The surface this nanobody covers on its target, a PqqD family protein from Sulfolobales, has two parts: helices bearing aromatic and aliphatic side chains, and neighboring strands and loops rich in charged ones. All structures and outcomes described here are computed predictions, with no experiment behind them.

Target sequence: MNFEDVKDKKPKKIGELIDRSEESDNYIVKVAEDKVYELAPIAYYIWAMCDGNRSVDEIVNELSKEANLDISQVRDPVVMVLDELEKASLITF

Starting nanobody: EVQLLESGGGEVQPGGSLRLSCAASGFTSRFALMSWYRQAPGKQREWVSEIRYDGDTSYAESVKGRFTISRDNAKNTLYLQMSSLRAEDTAVYYCAKESLSFTGDDRRHWGQGTLVTVKP

Numbering runs sequentially along each chain and follows no antibody scheme. Mutations are always in the binder, and each mutant is compared with the parent sequence, meaning the best design so far.

Problem: Arg52 in CDR2 lies near the target's like-charged Lys13, while Arg108 in CDR3 lies near target Arg20 and forms a salt bridge with target Asp25. What does Arg52Gln/Arg108Tyr do?

Solution: The pair is predicted to be advantageous and becomes the parent sequence. Gln52 hydrogen-bonds to target Lys13 and Tyr44, and Tyr108 to target Arg20. These bonds may help in this background, though neither mutation can be credited alone.

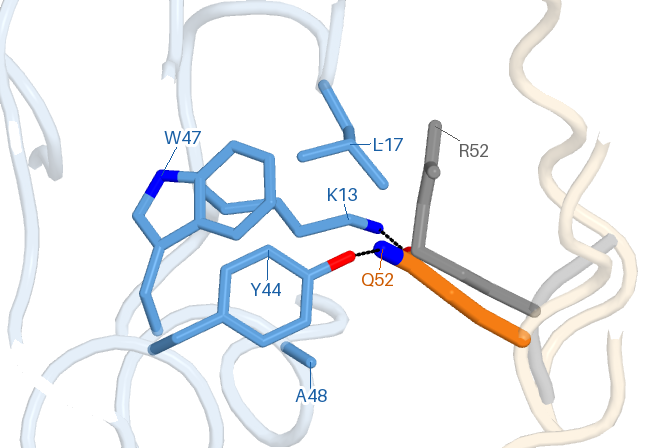
Arg52Gln near target Lys13 and Tyr44, with the old side chain gray, the new one orange and target residues blue. The close-ups each come from a single predicted structure, whose polar contacts are dashed; a bond that most other predictions lack is treated as absent in the text.

Problem: Glu50 in CDR2 rests against target Leu17 and Tyr44 and, like Gln52, hydrogen-bonds to that tyrosine. How does Glu50Tyr/Gln52Ile fare?

Solution: It is predicted to be severely damaging, and the binder cannot be placed reliably. Disrupting the polar contacts around target Tyr44 is a plausible cause.

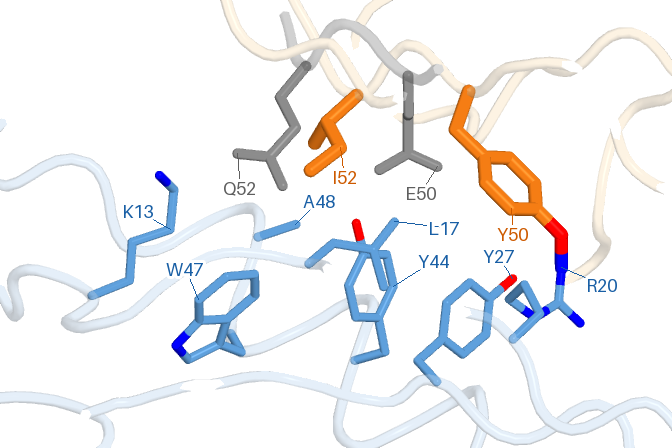
Glu50Tyr/Gln52Ile with target Lys13, Leu17 and Tyr44.

Problem: Gln52 bonds to target Lys13 and Tyr44, and Leu100 in CDR3 touches target Tyr45 and Glu66. What follows from Gln52Arg/Leu100Pro?

Solution: This mutant is predicted to be advantageous, and both mutations carry forward. Arg52 meets target Ala48, while Pro100 keeps leucine's partners and adds target Leu63 and Ala67. Proline's compact, rigid ring may seat the loop against the helices, although its effect is not isolated.

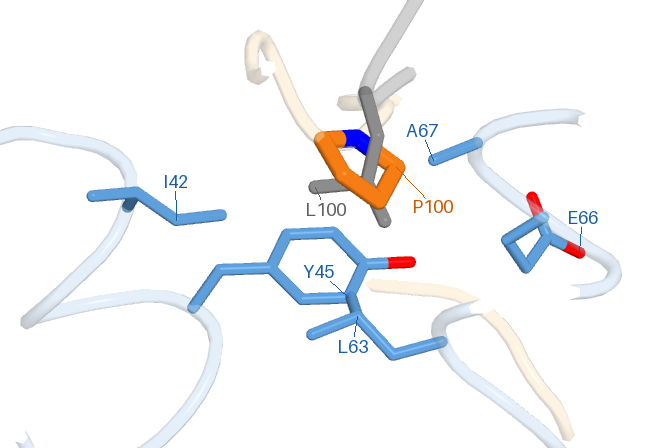
Leu100Pro among target Tyr45, Leu63, Glu66 and Ala67.

Problem: Ser58 in CDR2 hydrogen-bonds to the backbone of target Leu17, and Pro100 sits against the helices. What about Ser58Asn/Pro100Asp?

Solution: Heavy damage is predicted, with no dependable binding geometry. Aspartate may be costly to bury in a largely nonpolar patch near target Glu66, and asparagine may fit serine's site poorly.

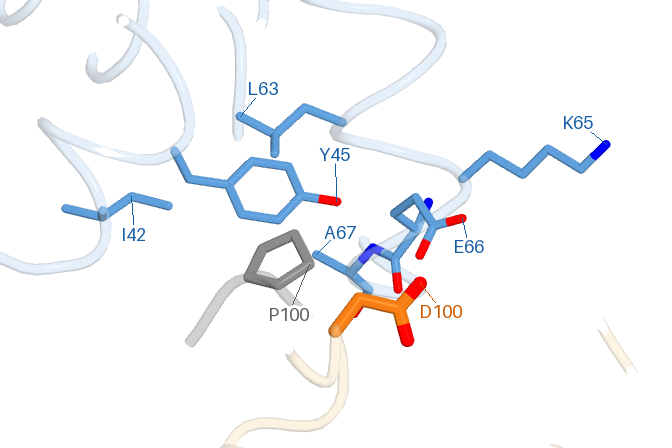
Pro100Asp overlaid on the parent's pose, near target Tyr45, Leu63 and Glu66.

Problem: In CDR3, Glu98 hydrogen-bonds to target Tyr27, and Tyr108 to target Arg20 and Tyr27. Where does Glu98Tyr/Tyr108Met land?

Solution: The change is predicted to be damaging. Tyr98 leans on target Pro41 and Tyr45, Met108 only grazes target Arg20, and binder Arg107 loses its links to target Asp25 and Tyr27. The new packing apparently cannot replace that polar network.

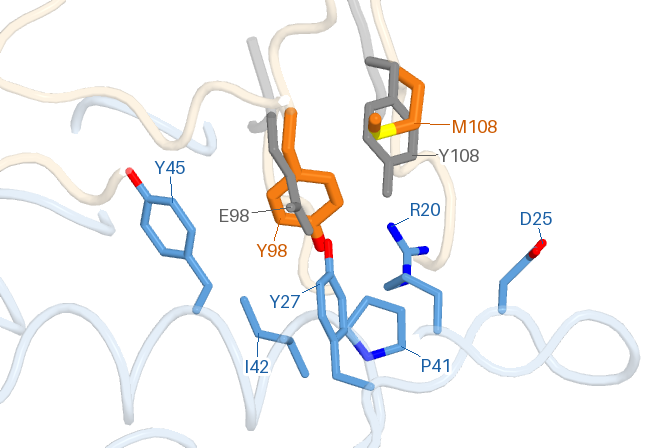
Glu98Tyr/Tyr108Met with target Arg20, Tyr27, Pro41 and Tyr45.

Problem: Tyr53 in CDR2 contacts target Tyr45, Ala48, Met49 and Arg54, while Glu98 bonds to target Tyr27. What happens with Tyr53Val/Glu98Trp?

Solution: A damaging effect is predicted. Val53 makes no lasting contact, Trp98 lies against target Pro41, Ile42 and Tyr45, and the binder shifts, losing framework contacts with target Leu17, Ile18 and Arg20. Accommodating the bulky tryptophan may drive that shift.

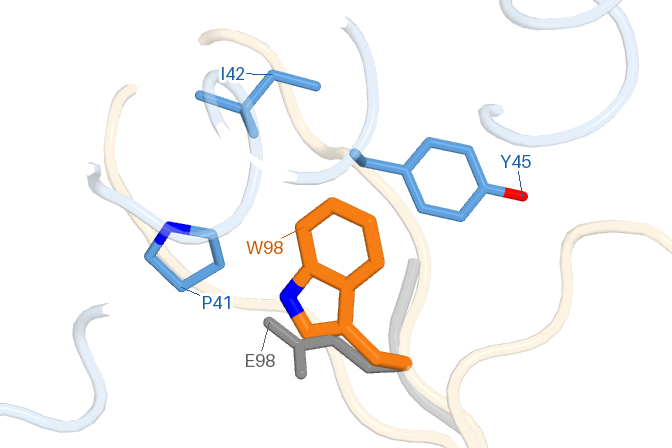
Glu98Trp by target Pro41, Ile42 and Tyr45, with the old binder overlaid on the new pose.

Problem: Ser58 holds the backbone of target Leu17, whereas Asp105 in CDR3 has no consistent partner. How does Ser58Asp/Asp105Ser compare?

Solution: It is predicted to be strongly damaging, leaving the binder's placement uncertain. A charge beside the target's backbone is the likelier culprit, though Asp105 could matter to loop shape.

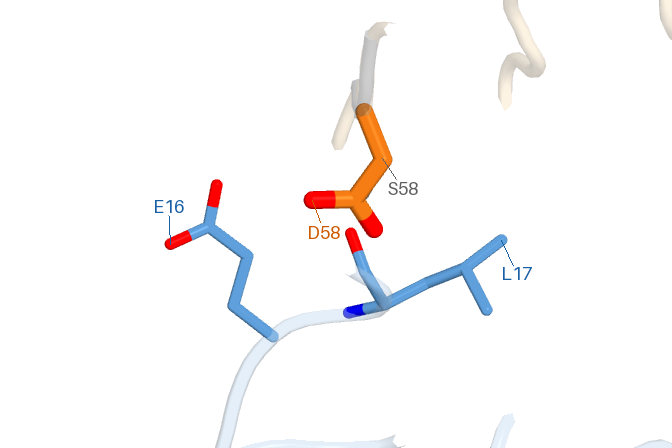
Ser58Asp superimposed on the parent's pose, beside target Glu16 and Leu17.

Problem: Glu50 touches target Leu17 and hydrogen-bonds to target Tyr44. What does Glu50Phe do alone?

Solution: This single mutation is predicted to be severely damaging, and no convincing complex emerges. Phenylalanine is bulkier and cannot make the hydrogen bond, so both size and chemistry may count.

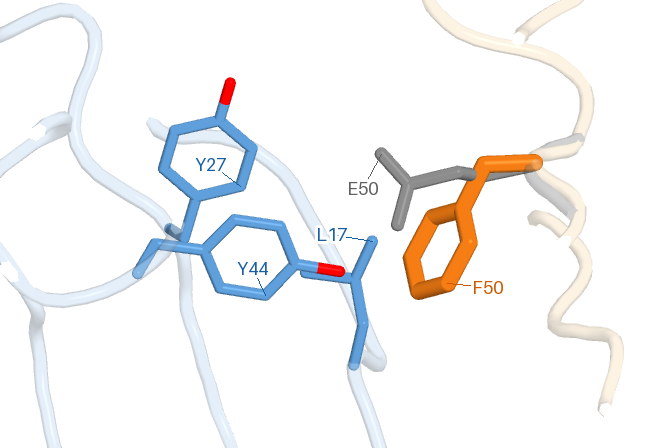
Glu50Phe placed on the parent's pose, with target Leu17, Tyr27 and Tyr44.

Problem: Leu33 in CDR1 nestles against target Tyr44 and Tyr45, and Glu98 bonds to target Tyr27. What comes of Leu33Phe/Glu98Leu?

Solution: Together they are predicted to be very damaging. Phe33 contacts target Tyr45 and Ala48, and Leu98 target Tyr27 and Tyr45. Losing the packing on target Tyr44 and hydrogen bonds to target Tyr27 may outweigh the additions.

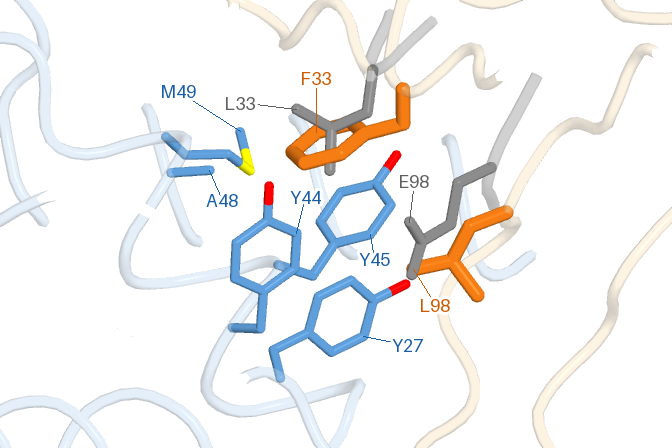
Leu33Phe/Glu98Leu amid target Tyr27, Tyr44, Tyr45 and Ala48.

Problem: Asp56 in CDR2 forms a salt bridge with target Lys13, and Arg107 in CDR3 forms one with target Asp25 while bonding to target Tyr27. What is the effect of Asp56Gln/Arg107Ile?

Solution: The mutant is predicted to be highly damaging and has no trustworthy pose. Removing the charges behind both bridges probably contributes.

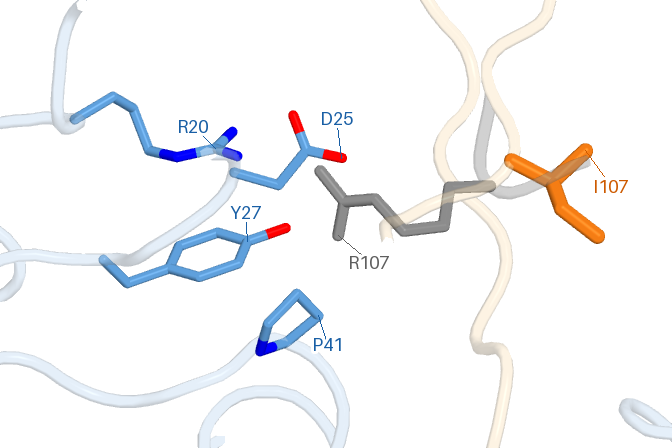
Arg107Ile near target Arg20, Asp25, Tyr27 and Pro41.

Problem: Tyr59 in CDR2 just brushes target Ile18, while Pro100 contacts target Tyr45, Leu63, Glu66 and Ala67. How does Tyr59Arg/Pro100Ser turn out?

Solution: The predicted damage is large. Arg59 pairs with target Glu16, but binder Lys64 loses that same salt bridge, and Ser100 retains only target Glu66. The mutant seems to swap bridges while surrendering nonpolar packing.

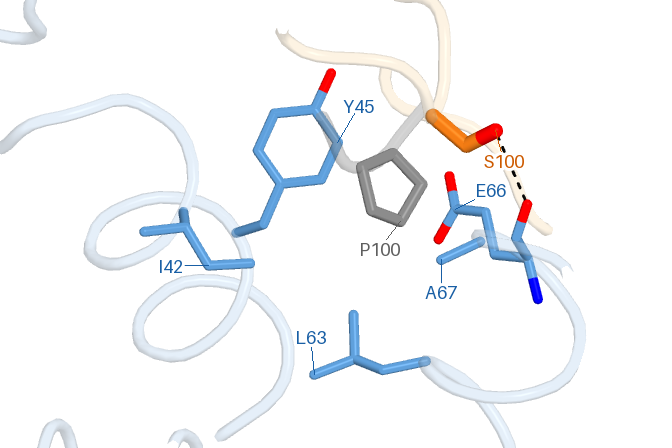
Pro100Ser with target Tyr45, Leu63, Glu66 and Ala67.

Problem: Thr103 in CDR3 has no persistent contact with the target. Does Thr103Met matter?

Solution: Yes, it is predicted to be damaging. Met103 finds no stable partner either, so the contacts do not explain the result.

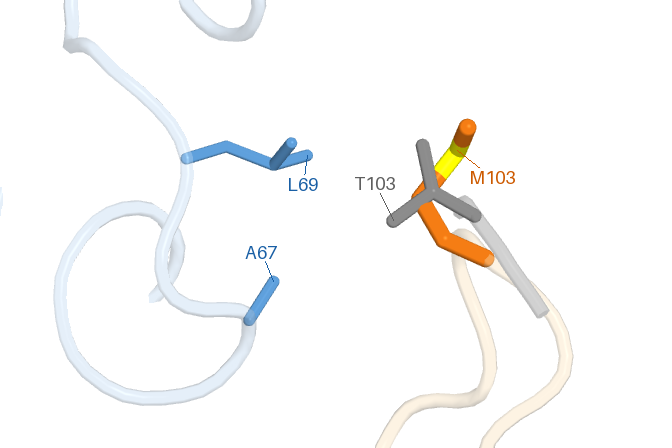
Thr103Met shown with target Ala67 and Leu69.

Problem: Glu50 bonds to target Tyr44, and Asp54 in CDR2 forms salt bridges with target Lys12 and Lys13. What does Glu50Tyr/Asp54Asn bring?

Solution: This combination is predicted to be severely damaging, with no reliable placement. Neutralizing Asp54 may contribute, but every mutant with an aromatic residue at position 50 shares this outcome.

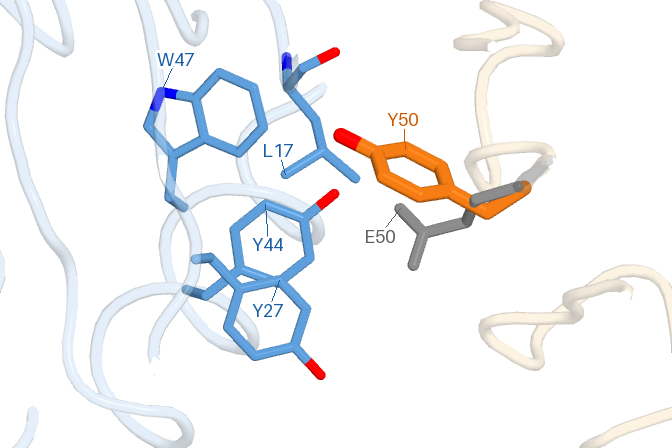
Glu50Tyr overlaid on the parent's pose, near target Leu17, Tyr27 and Tyr44.

Problem: Tyr53 hydrogen-bonds to target Tyr45 and lies across target Ala48, Met49 and Arg54. What about Tyr53His?

Solution: Histidine is predicted to be advantageous and joins the parent sequence. The smaller ring touches target Met49. It may simply fit more comfortably, but its sparser contacts offer no clear explanation.

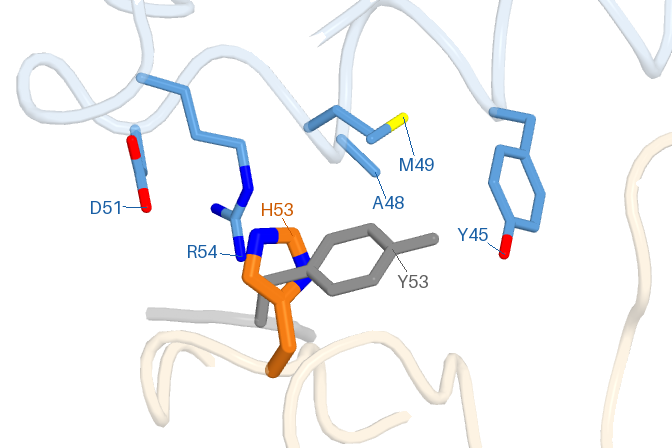
Tyr53His beside target Tyr45, Ala48, Met49 and Arg54.

Problem: Tyr108 hydrogen-bonds to target Arg20 and Tyr27. How does Tyr108Arg, which restores the starting residue, perform here?

Solution: The reversal is predicted to be advantageous and is kept. Arg108 forms a salt bridge with target Asp25, binder Glu98 regains one with target Arg20, and binder Phe102 reaches target Val78. These gains plausibly outweigh repulsion between Arg108 and target Arg20.

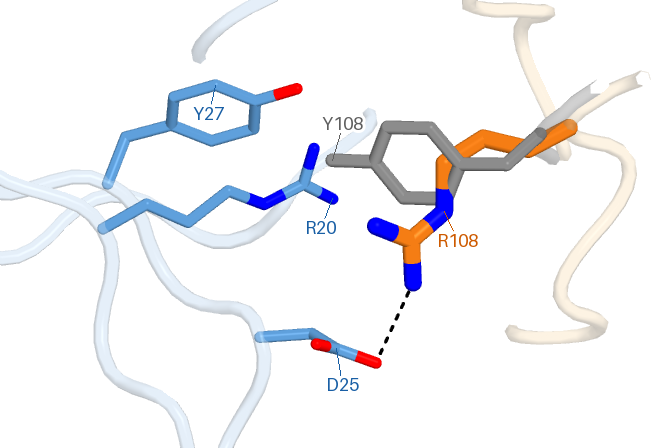
Tyr108Arg with target Arg20, Asp25 and Tyr27.

Problem: In this parent, His53 rests on target Tyr45, and Pro100 on target Tyr45, Leu63, Glu66 and Ala67. What does His53Ile/Pro100Phe change?

Solution: The pair is predicted to be tolerated, ranking about level, so the parent sequence stays. Phe100 adds target Pro41 and Ile42, while Ile53 only skims target Met49 and Arg54. A gain at one site may offset a loss at the other.

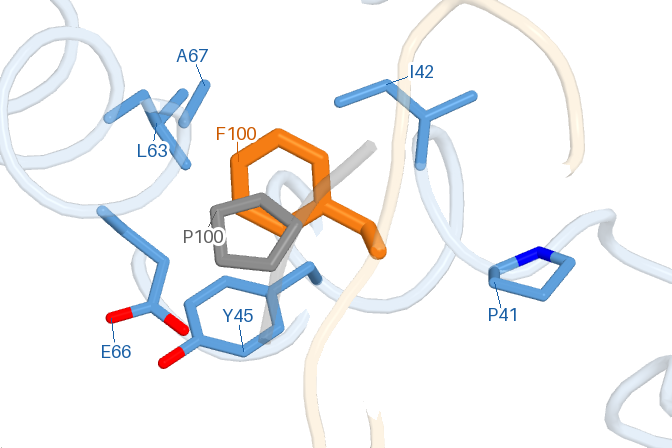
Pro100Phe among target Pro41, Ile42, Tyr45 and Leu63.

Problem: Phe31 in CDR1 has no regular partner, and Arg108 pairs with target Asp25 near target Arg20. What results from Phe31Tyr/Arg108Lys?

Solution: These conservative swaps are predicted to be strongly damaging. Tyr31 lightly touches target Tyr45 and Glu66, Lys108 keeps the salt bridge, and binder Arg107 leaves target Ala67. Such modest changes do not account for the size of the drop.

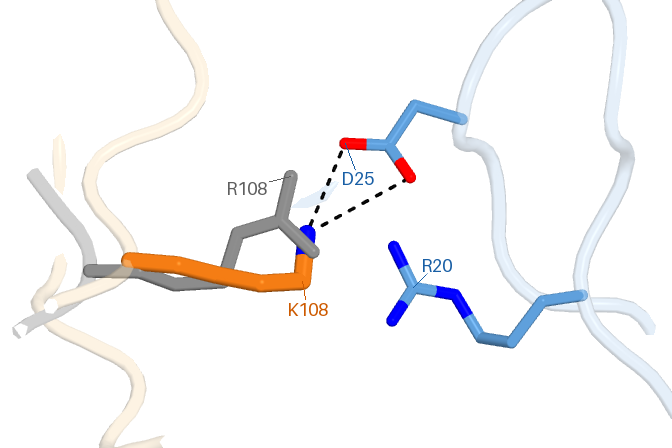
Arg108Lys beside target Arg20 and Asp25.

The best design overall is the parent sequence established by Tyr108Arg. It differs from the start only by Tyr53His/Leu100Pro, yet ranks far above it and has a confidently predicted interface.

Best sequence: EVQLLESGGGEVQPGGSLRLSCAASGFTSRFALMSWYRQAPGKQREWVSEIRHDGDTSYAESVKGRFTISRDNAKNTLYLQMSSLRAEDTAVYYCAKESPSFTGDDRRHWGQGTLVTVKP

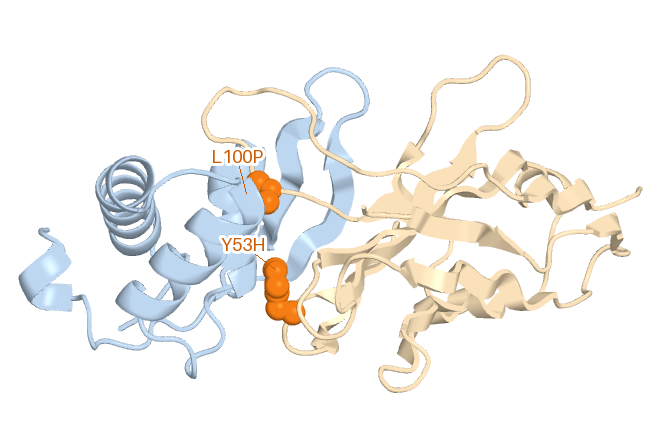
The whole final complex, with the target pale blue, the binder pale orange and side chains that differ from the start as orange spheres.

On the target's helices, the predictions favor nonpolar binder side chains: Leu33 against target Tyr44 and Tyr45, Pro100 against target Tyr45, Leu63 and Ala67, and Phe102 in the patch spanning target Ile42, Leu69, Val74 and Val78. Histidine is preferred to tyrosine at binder position 53, and phenylalanine at 100 is tolerated alongside Ile53.

Elsewhere they favor well-matched polar groups. The binder's Glu50 bonds to target Tyr44, its small Ser58 to the backbone of target Leu17, and its Asp54 and Asp56 pair with target Lys13. Its Glu98 and Arg108 complement target Arg20 and Asp25, while its framework residues Tyr37, Trp47 and Lys64 cover the strands.

The clearest thing to avoid is an aromatic residue at binder position 50, and methionine at 103 is also disfavored on its own. With less certainty, because the mutations come in pairs, the predictions argue against serine or aspartate at 100, large hydrophobic residues at 98, asparagine or aspartate at 58, and removing the charges that face target Lys13.